Refining a minibinder against ribosomal protein uL29

The target is large ribosomal subunit protein uL29 from Candidatus Shapirobacteria: MKKTDKIAYKQKTTAELHQLLVEAKKKFVEAKSKQYLGNQKDTSVFKKIQSEIALILTLLNQNDR

The starting design is a minibinder of 84 residues: GDEDDDDDDEDAKRLIKLIERLGKIFTKLAKKFAKLNDLSAKEAFIDEILRAQDEIIDLGKKNKKIRKAVAKFLKDIMKAIKLL

Modelled complex:
């Protein structure tokens, strides 16, 4: 994940982070389904989505403290 | 052995019905949540979809007789999340 991407996420409000989390989880559902159906061959997509979700959850926990 | 295939067929029929019912439930709930402006409810619902997705994919890998039902379920939940 790029340094500038992490900076942009850190500037988001809690409400914006929750919206981004919902969208990232929707991407994850789609990627998993496509892989089972044989329509997704790029496994790096899972790593990128999982990293995005993990970052958002970390930032939400920091905001909650 | 080549006996007891009937027991596997009954298990597959039961799984197919459960998967179809779950797909219908998720489709109905997605339409309901799409009408609500409640981000927390949408997130929790998507978490349930992710959990069920993992379980149903695993079942489809273990049982060839249910593969069509699994494929339909996965297509249904992809459509459902687009509504959310």
């Amino acid at each position: 994940m790029k340094k500038t991407d992490k900076i942009a996420y850190k500037q988001k409000t809690t409400a914006e982070l929750h919206q981004l989390l919902v969208e990232a989880k929707k991407k994850f559902v789609e990627a998993k389904s496509k892989q089972y159906l044989g329509n997704q061959k790029d496994t790096s997509v899972f790593k990128k989505i999982q990293s995005e979700i993990a970052l958002i959850l970390t930032l939400l926990n920091q905001n909650d403290r | 052995g080549d006996e007891d295939d009937d027991d596997d067929d009954e298990d597959a029929k039961r799984l197919i019905k459960l998967i179809e019912r779950l797909g219908k439930i998720f489709t109905k709930l997605a339409k309901k949540f799409a009408k609500l402006n409640d981000l927390s409810a949408k997130e929790a619902f998507i978490d349930e979809i992710l959990r069920a997705q993992d379980e149903i994919i695993d079942l489809g890998k273990k049982n060839k007789k249910i593969r069509k039902a699994v494929a339909k379920f996965l297509k249904d939940i992809m459509k459902a999340i687009k509504l959310l």

The site is a helical stretch of the target from Ala15 to Leu37. Binder helix 2 runs along it, passing target His18 and Val22 at one end, Lys25, Phe28 and Val29 in the middle, and Lys32 and Tyr36 at the other end. Binder helix 3 lies alongside, reaching target Lys26, Glu30, Ser33 and Leu37.

Every structure and binding outcome here comes from computation, with nothing measured. Each trial mutates the baseline, meaning the best design so far, and is compared with it.

Trial 1. Basically, changing leucine 39 to serine, aspartate 47 to tryptophan and isoleucine 57 to glutamate pushes predicted binding downward. Binder Asp47 and Glu43 originally form salt bridges with target Lys25, and both bridges disappear, with Trp47 only grazing the lysine. Binder Glu57 keeps target Tyr36 but loses Lys32. The lost charge pairing is a plausible cause.

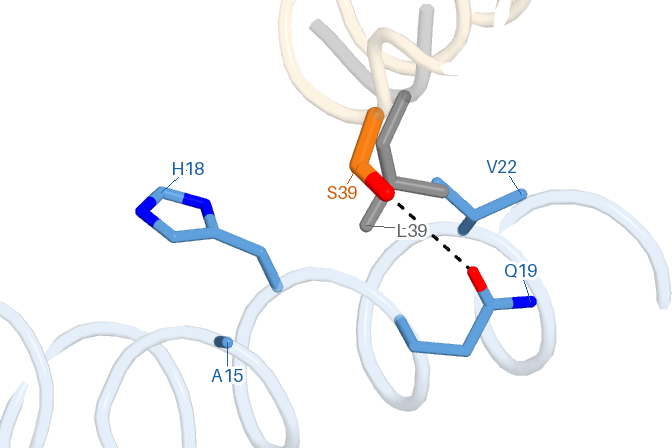
Leucine 39 to serine, with the old side chain gray, the new one orange, and target His18, Gln19 and Val22 blue. Throughout, dashed lines are the polar contacts of just the one model drawn; the text follows the consensus of the predictions, so the two can differ.

Trial 2. Should glutamate 43 to arginine, isoleucine 46 to phenylalanine and leucine 50 to isoleucine be adopted, the target is expected to be held more weakly. Binder Arg43 puts a positive charge beside target Lys25, probably turning attraction into repulsion. Binder Phe46 adds contact with target Val22, while Ile50 no longer reaches the lysine.

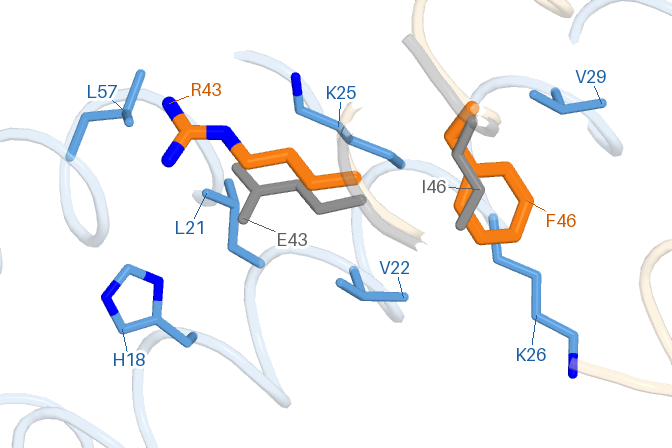
Glutamate 43 to arginine and isoleucine 46 to phenylalanine, near target Leu21, Val22, Lys25 and Lys26.

Trial 3. It would seem that changing aspartate 47 to tryptophan, isoleucine 57 to threonine, valine 70 to tyrosine and isoleucine 81 to tyrosine leaves predicted affinity far lower. The binder cannot be placed reliably, so no new contacts are available to explain this. The bulky aromatic rings may simply overcrowd the interface.

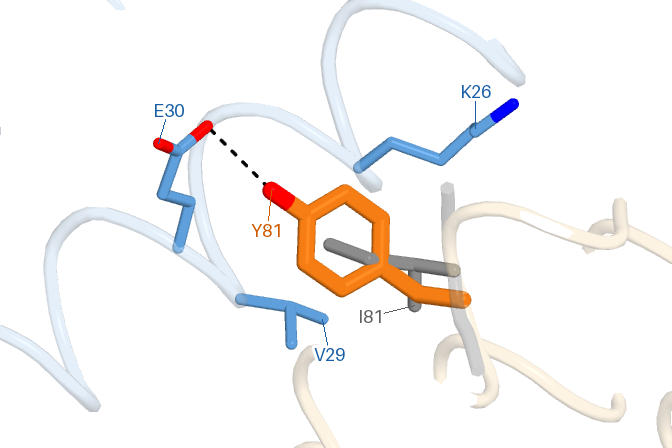
Isoleucine 81 to tyrosine, with target Lys26, Val29 and Glu30.

Trial 4. Carrying glutamate 43 to histidine, aspartate 47 to alanine and isoleucine 81 to valine, the modelled complex appears less stable than the baseline. Target Lys25 again loses its acidic partners. On helix 3, the shorter Val81 gives up contact with target Glu30 and a backbone hydrogen bond to Lys26, so either region could contribute.

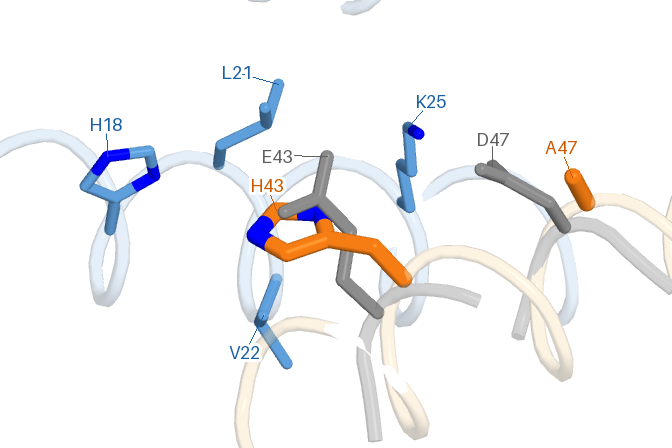
Glutamate 43 to histidine and aspartate 47 to alanine, beside target Leu21, Val22 and Lys25.

Trial 5. According to the prediction, changing isoleucine 46 to valine, leucine 50 to methionine and lysine 61 to isoleucine makes the binder about as good as before at holding the target. Binder Val46 and Met50 remain hydrophobic and keep the same partners, which may explain the tolerance. Position 61 only brushes target Tyr36 either way. The starting design remains the baseline.

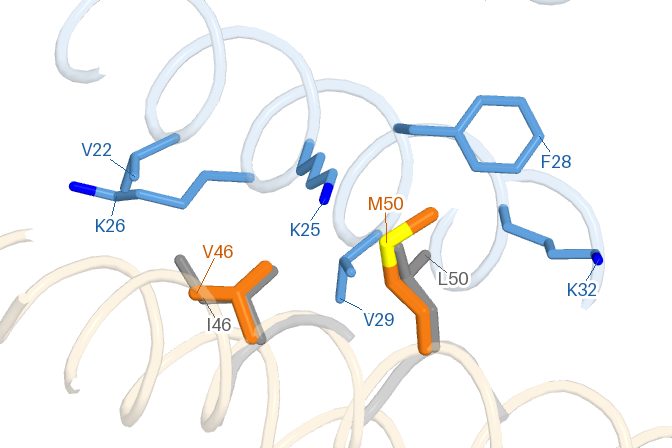
Leucine 50 to methionine and isoleucine 46 to valine, with target Lys25, Lys26, Phe28 and Val29.

Trial 6. Under aspartate 2 to histidine, leucine 39 to aspartate and lysine 82 to arginine, computed affinity goes up. Binder Arg82 forms a salt bridge with target Glu30, where the lysine had no lasting contact. Binder Asp39 keeps the leucine's partners, and His2 stays off the interface. Nearby, binder Glu43 trades its bridge to target Lys25 for a hydrogen bond to His18, and binder Lys42 settles against target Val22. No single mutation can be credited, and all three enter the baseline.

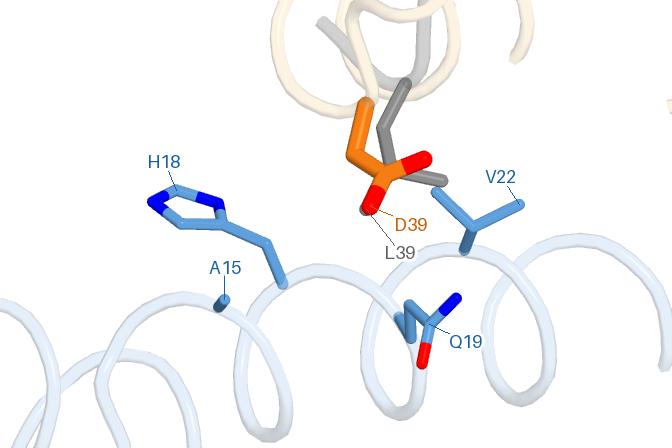
Leucine 39 to aspartate, beside target His18, Gln19 and Val22.

Trial 7. Basically, changing glutamate 43 to tryptophan, aspartate 54 to serine and valine 70 to isoleucine pushes modelled binding downward. Binder Trp43 loses the hydrogen bond to target His18, and neighbouring Asp39 loses its packing. Uncharged Ser54 cannot keep the salt bridge to target Lys32. Since binder Ile70 still meets target Tyr36, the helix 2 changes are the likelier causes.

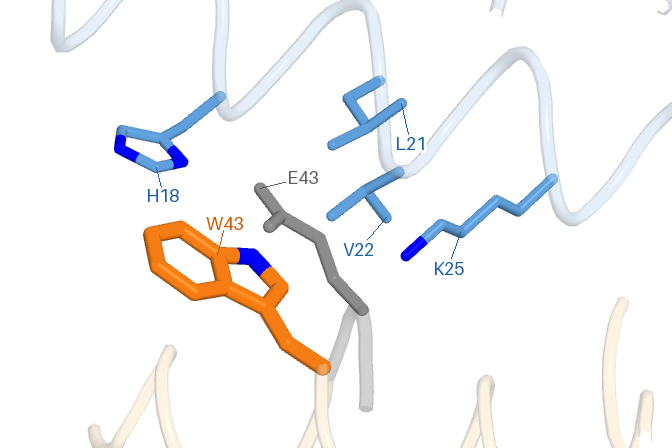
Glutamate 43 to tryptophan, near target His18, Leu21 and Val22.

Trial 8. Should serine 40 to isoleucine, glutamate 43 to tyrosine, isoleucine 46 to tyrosine and arginine 67 to lysine be adopted, the predicted hold on the target will be weaker. Binder Ile40 gains packing against target His18, and Tyr46 extends to target Val29. However, hydrogen bonds to target His18 and Lys26 vanish, along with the bridge to Glu30. The extra packing apparently does not repay these polar losses.

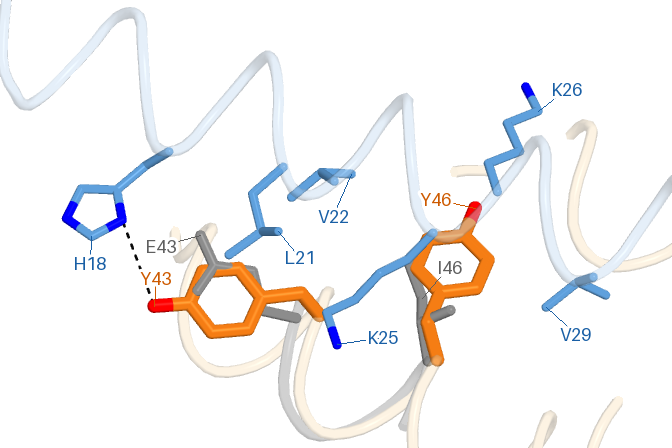
Glutamate 43 to tyrosine and isoleucine 46 to tyrosine, with target Leu21, Val22, Lys25 and Val29.

Trial 9. It would seem that changing aspartate 39 to asparagine, isoleucine 46 to tryptophan and aspartate 47 to tyrosine leaves computed affinity lower. Binder Tyr47 forfeits the salt bridge to target Lys25, and Asn39 retains only target His18. Despite its size, Trp46 loses target Val22, a reminder that a larger side chain need not touch more of its partner.

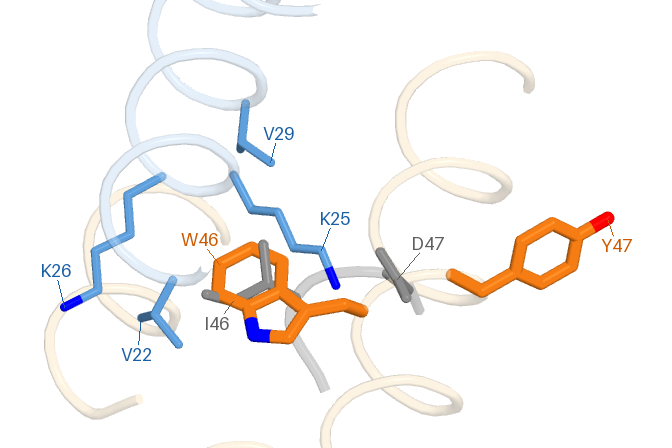
Isoleucine 46 to tryptophan and aspartate 47 to tyrosine, near target Val22, Lys25 and Lys26.

Trial 10. Carrying aspartate 4 to glycine, aspartate 39 to proline, isoleucine 46 to valine and leucine 50 to methionine, the predicted complex appears less stable than the baseline. Binder Pro39 hardly reaches the target, Val46 keeps only target Lys25, and Glu43 switches from target His18 back to that lysine. Val46 and Met50 are tolerated in trial 5, which casts suspicion on the proline, although the baseline differs.

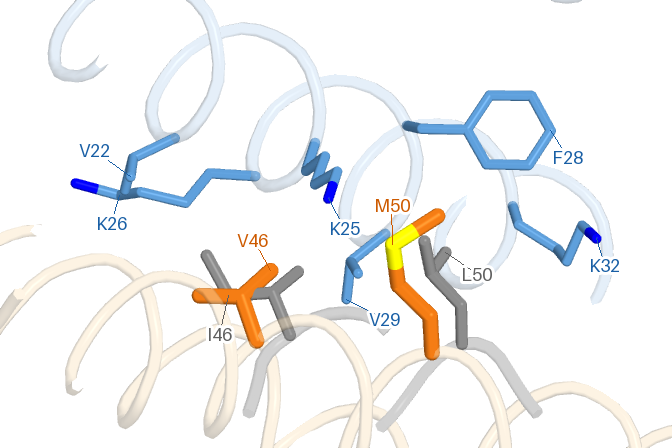
Leucine 50 to methionine and isoleucine 46 to valine, beside target Val22, Lys25, Phe28 and Val29.

Trial 11. According to the prediction, changing aspartate 39 to arginine, glutamate 43 to aspartate, aspartate 47 to tyrosine and methionine 78 to histidine makes the binder far worse at holding the target. Binder Tyr47 loses target Lys25, Arg39 keeps only target His18, and Arg82 parts from target Glu30. A bridge from Asp43 to target Lys25 and a hydrogen bond from His78 to target Ser33 seem insufficient to compensate.

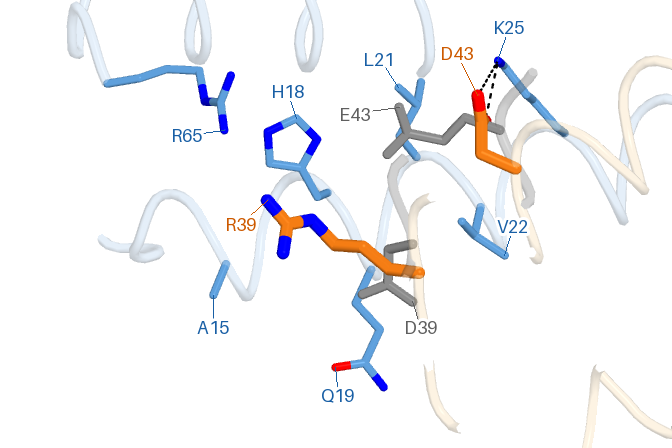
Aspartate 39 to arginine and glutamate 43 to aspartate, with target His18, Gln19, Val22 and Lys25.

Trial 12. Under glutamate 43 to methionine, glutamine 53 to glutamate and glycine 60 to phenylalanine, predicted affinity goes down sharply. Binder Gln53 normally hydrogen bonds to the backbone of target Val29. A charged glutamate cannot donate that bond, and Glu53 loses the valine while still bonding to target Ser33. Binder Met43 also drops the hydrogen bond to target His18, and Phe60 finds no partner. Both lost bonds may matter.

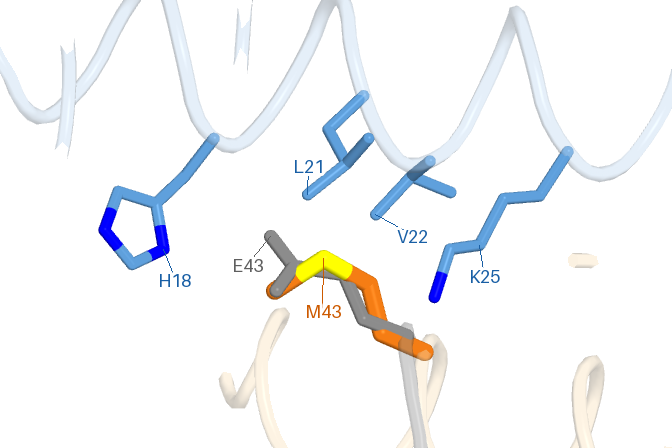
Glutamate 43 to methionine, near target His18, Leu21 and Val22.

Trial 13. Basically, changing glutamate 3 to aspartate, phenylalanine 33 to leucine, isoleucine 66 to valine and lysine 75 to aspartate pushes computed binding downward. Of these binder residues, only Lys75 touches the target, at Leu37, and the shorter aspartate loses that contact. Binder Asp39 also disengages, perhaps because the other mutations alter how the binder's helices sit together.

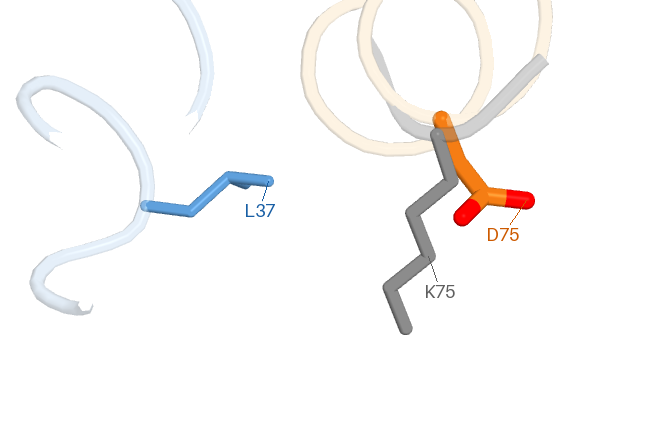
Lysine 75 to aspartate, with target Leu37.

Trial 14. Should aspartate 54 to glutamine, valine 70 to isoleucine, leucine 74 to asparagine and isoleucine 81 to glutamine be adopted, the target is expected to be held more weakly. The salt bridge from binder position 54 to target Lys32 becomes a hydrogen bond. Binder Asn74 and Gln81 add hydrogen bonds to target Ser33 and Glu30, respectively. Polar groups must shed water to form such bonds, so these may be poor replacements for hydrophobic packing.

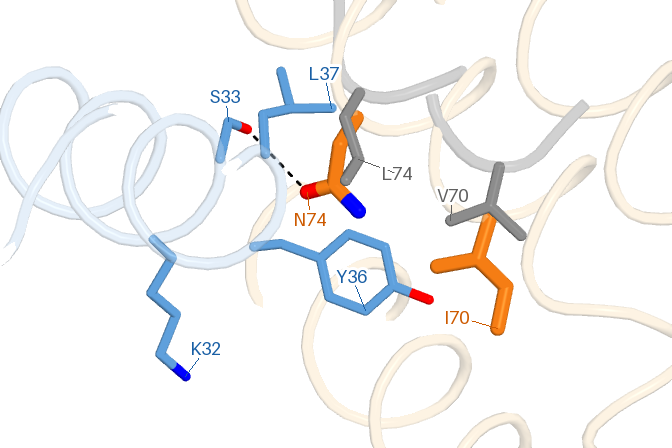
Leucine 74 to asparagine and valine 70 to isoleucine, beside target Ser33, Tyr36 and Leu37.

Trial 15. It would seem that changing isoleucine 46 to alanine, arginine 67 to valine and leucine 84 to threonine leaves modelled affinity much lower. Binder Ile46 rests against target Val22, Lys25 and Lys26, whereas alanine reaches none of them. The binder shifts, and its Asp39 loses contact too. The other mutated positions are peripheral, making the missing bulk at 46 the likeliest explanation.

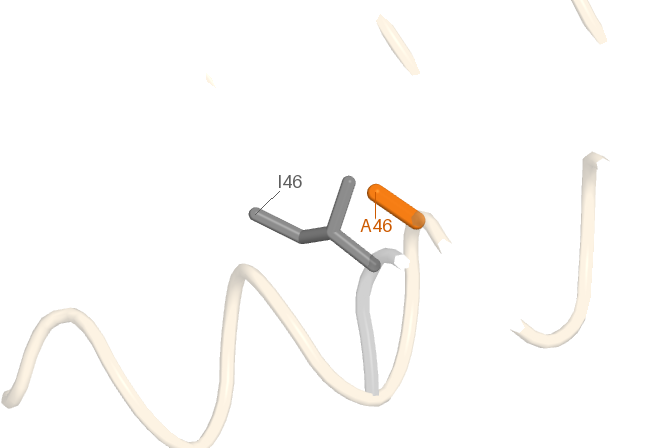
Isoleucine 46 to alanine, with the old binder overlaid on the new pose and no target residue near enough to draw.

Trial 16. Carrying glutamate 43 to proline, isoleucine 46 to valine, aspartate 54 to tyrosine and isoleucine 81 to threonine, the computed complex appears less stable than the baseline. The hydrogen bond to target His18 and the bridge to Lys32 are lost, and binder Val46 keeps only target Lys25. Binder Thr81 retains its packing, but Arg82 now sits near the like charge of target Lys34. Proline may also distort helix 2.

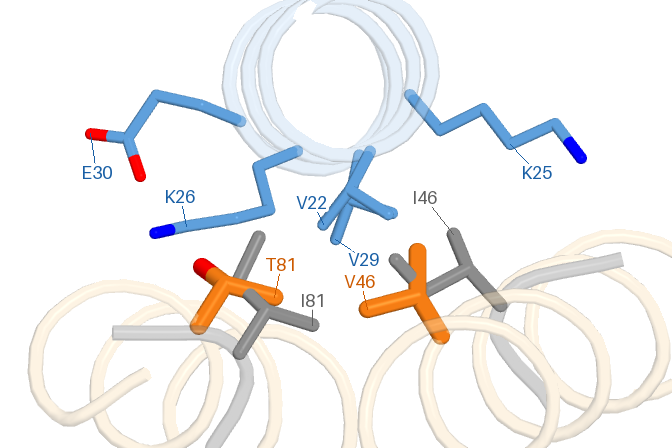
Isoleucine 81 to threonine and isoleucine 46 to valine, near target Lys25, Lys26 and Val29.

Trial 17. According to the prediction, changing glutamate 43 to phenylalanine, glutamine 53 to asparagine, isoleucine 57 to lysine and valine 70 to leucine makes the binder much worse at holding the target. The shorter Asn53 keeps target Ser33 but misses Val29, and Phe43 loses target His18, echoing the hydrogen bonds lost in trial 12. Binder Leu70 leaves target Tyr36, and Asp54 loses its bridge to target Lys32, possibly disturbed by the binder's new Lys57.

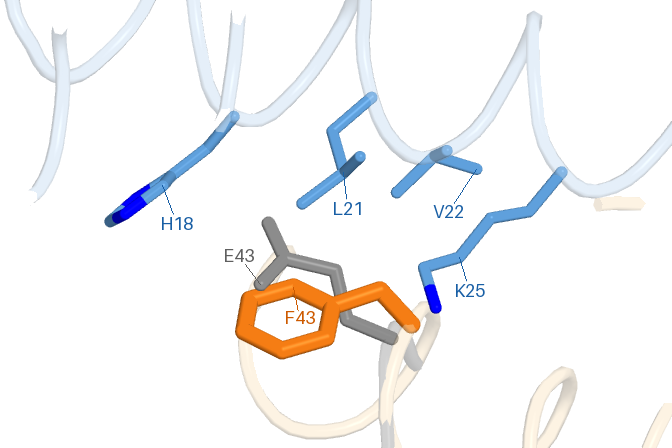
Glutamate 43 to phenylalanine, with target His18, Leu21 and Lys25.

Trial 18. Under aspartate 7 to isoleucine, alanine 30 to glycine, isoleucine 46 to leucine and lysine 61 to arginine, predicted affinity goes up. Binder Arg61 lies against target Tyr36, which the lysine only skimmed, and arginine's flat charged group may suit the aromatic ring. Binder Leu46 keeps the same partners, while Ile7 and Gly30 make no stable target contact. The backbone hydrogen bond to target Lys26 passes from binder Ile81 to Leu84, and Arg82 loses its bridge to target Glu30. All four mutations enter the baseline, their separate effects unresolved.

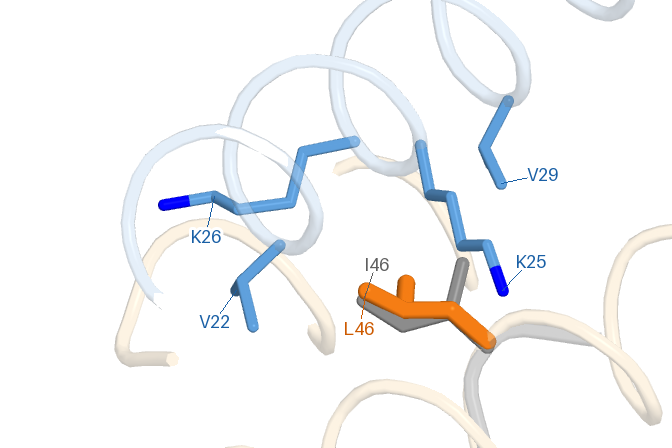
Isoleucine 46 to leucine, beside target Val22, Lys25 and Lys26.

Trial 19. Basically, changing isoleucine 49 to alanine, isoleucine 57 to valine, alanine 71 to valine and leucine 74 to arginine pushes predicted binding downward. Binder Ala49 loses target Val29, Val57 loses target Lys32, and Arg74 moves from target Tyr36 to Leu37. Binder Gln53 also gives up its hydrogen bond to target Ser33. Thinner hydrophobic packing plausibly loosens this region.

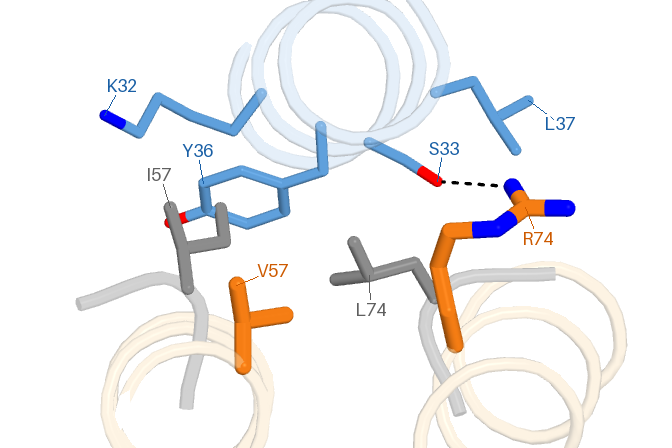
Leucine 74 to arginine and isoleucine 57 to valine, near target Lys32, Ser33, Tyr36 and Leu37.

The best design overall comes from trial 18 and differs from the start by His2, Ile7, Gly30, Asp39, Leu46, Arg61 and Arg82. It has a confidently modelled interface and is predicted to bind better than the starting design: GHEDDDIDDEDAKRLIKLIERLGKIFTKLGKKFAKLNDDSAKEAFLDEILRAQDEIIDLGRKNKKIRKAVAKFLKDIMKAIRLL

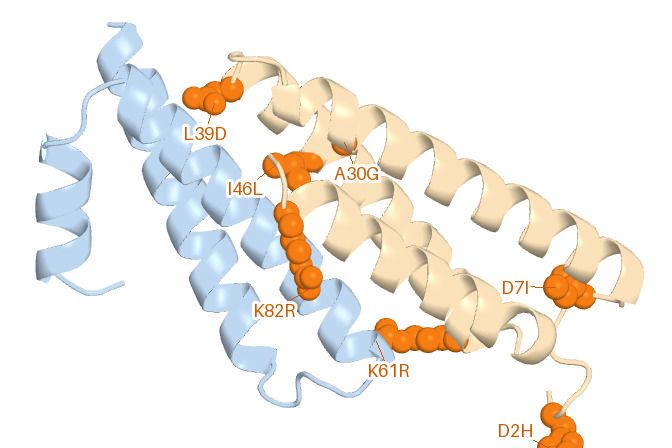
The whole final complex, with the target pale blue, the binder pale orange and side chains that differ from the start as orange spheres.

For this target, the predictions favor a binder with medium-sized hydrophobic side chains at the centre of the interface. Binder Leu46, Ile49, Leu50, Ile77 and Ile81 cover the target from Val22 to Val29, while binder Ile57, Val70 and Leu74 gather around target Tyr36, joined by Arg61. Around this core, they favor aspartates at binder positions 47 and 54 facing target Lys25 and Lys32, glutamate at 43 near target His18, and glutamine at 53 to bond with both target Ser33 and the Val29 backbone. Binder Asp39 and Arg82 arrive with an improvement, though the arginine's salt bridge appears dispensable.

The predictions disfavor designs that remove the acids at 43, 47 or 54, put a positive charge beside target Lys25, replace binder Gln53 or introduce proline into helix 2. The same goes for alanine or an aromatic ring at 46, and for polar residues at 74 and 81. Because every mutation is tested alongside others, these preferences are inferred from combinations and remain tentative for any one position.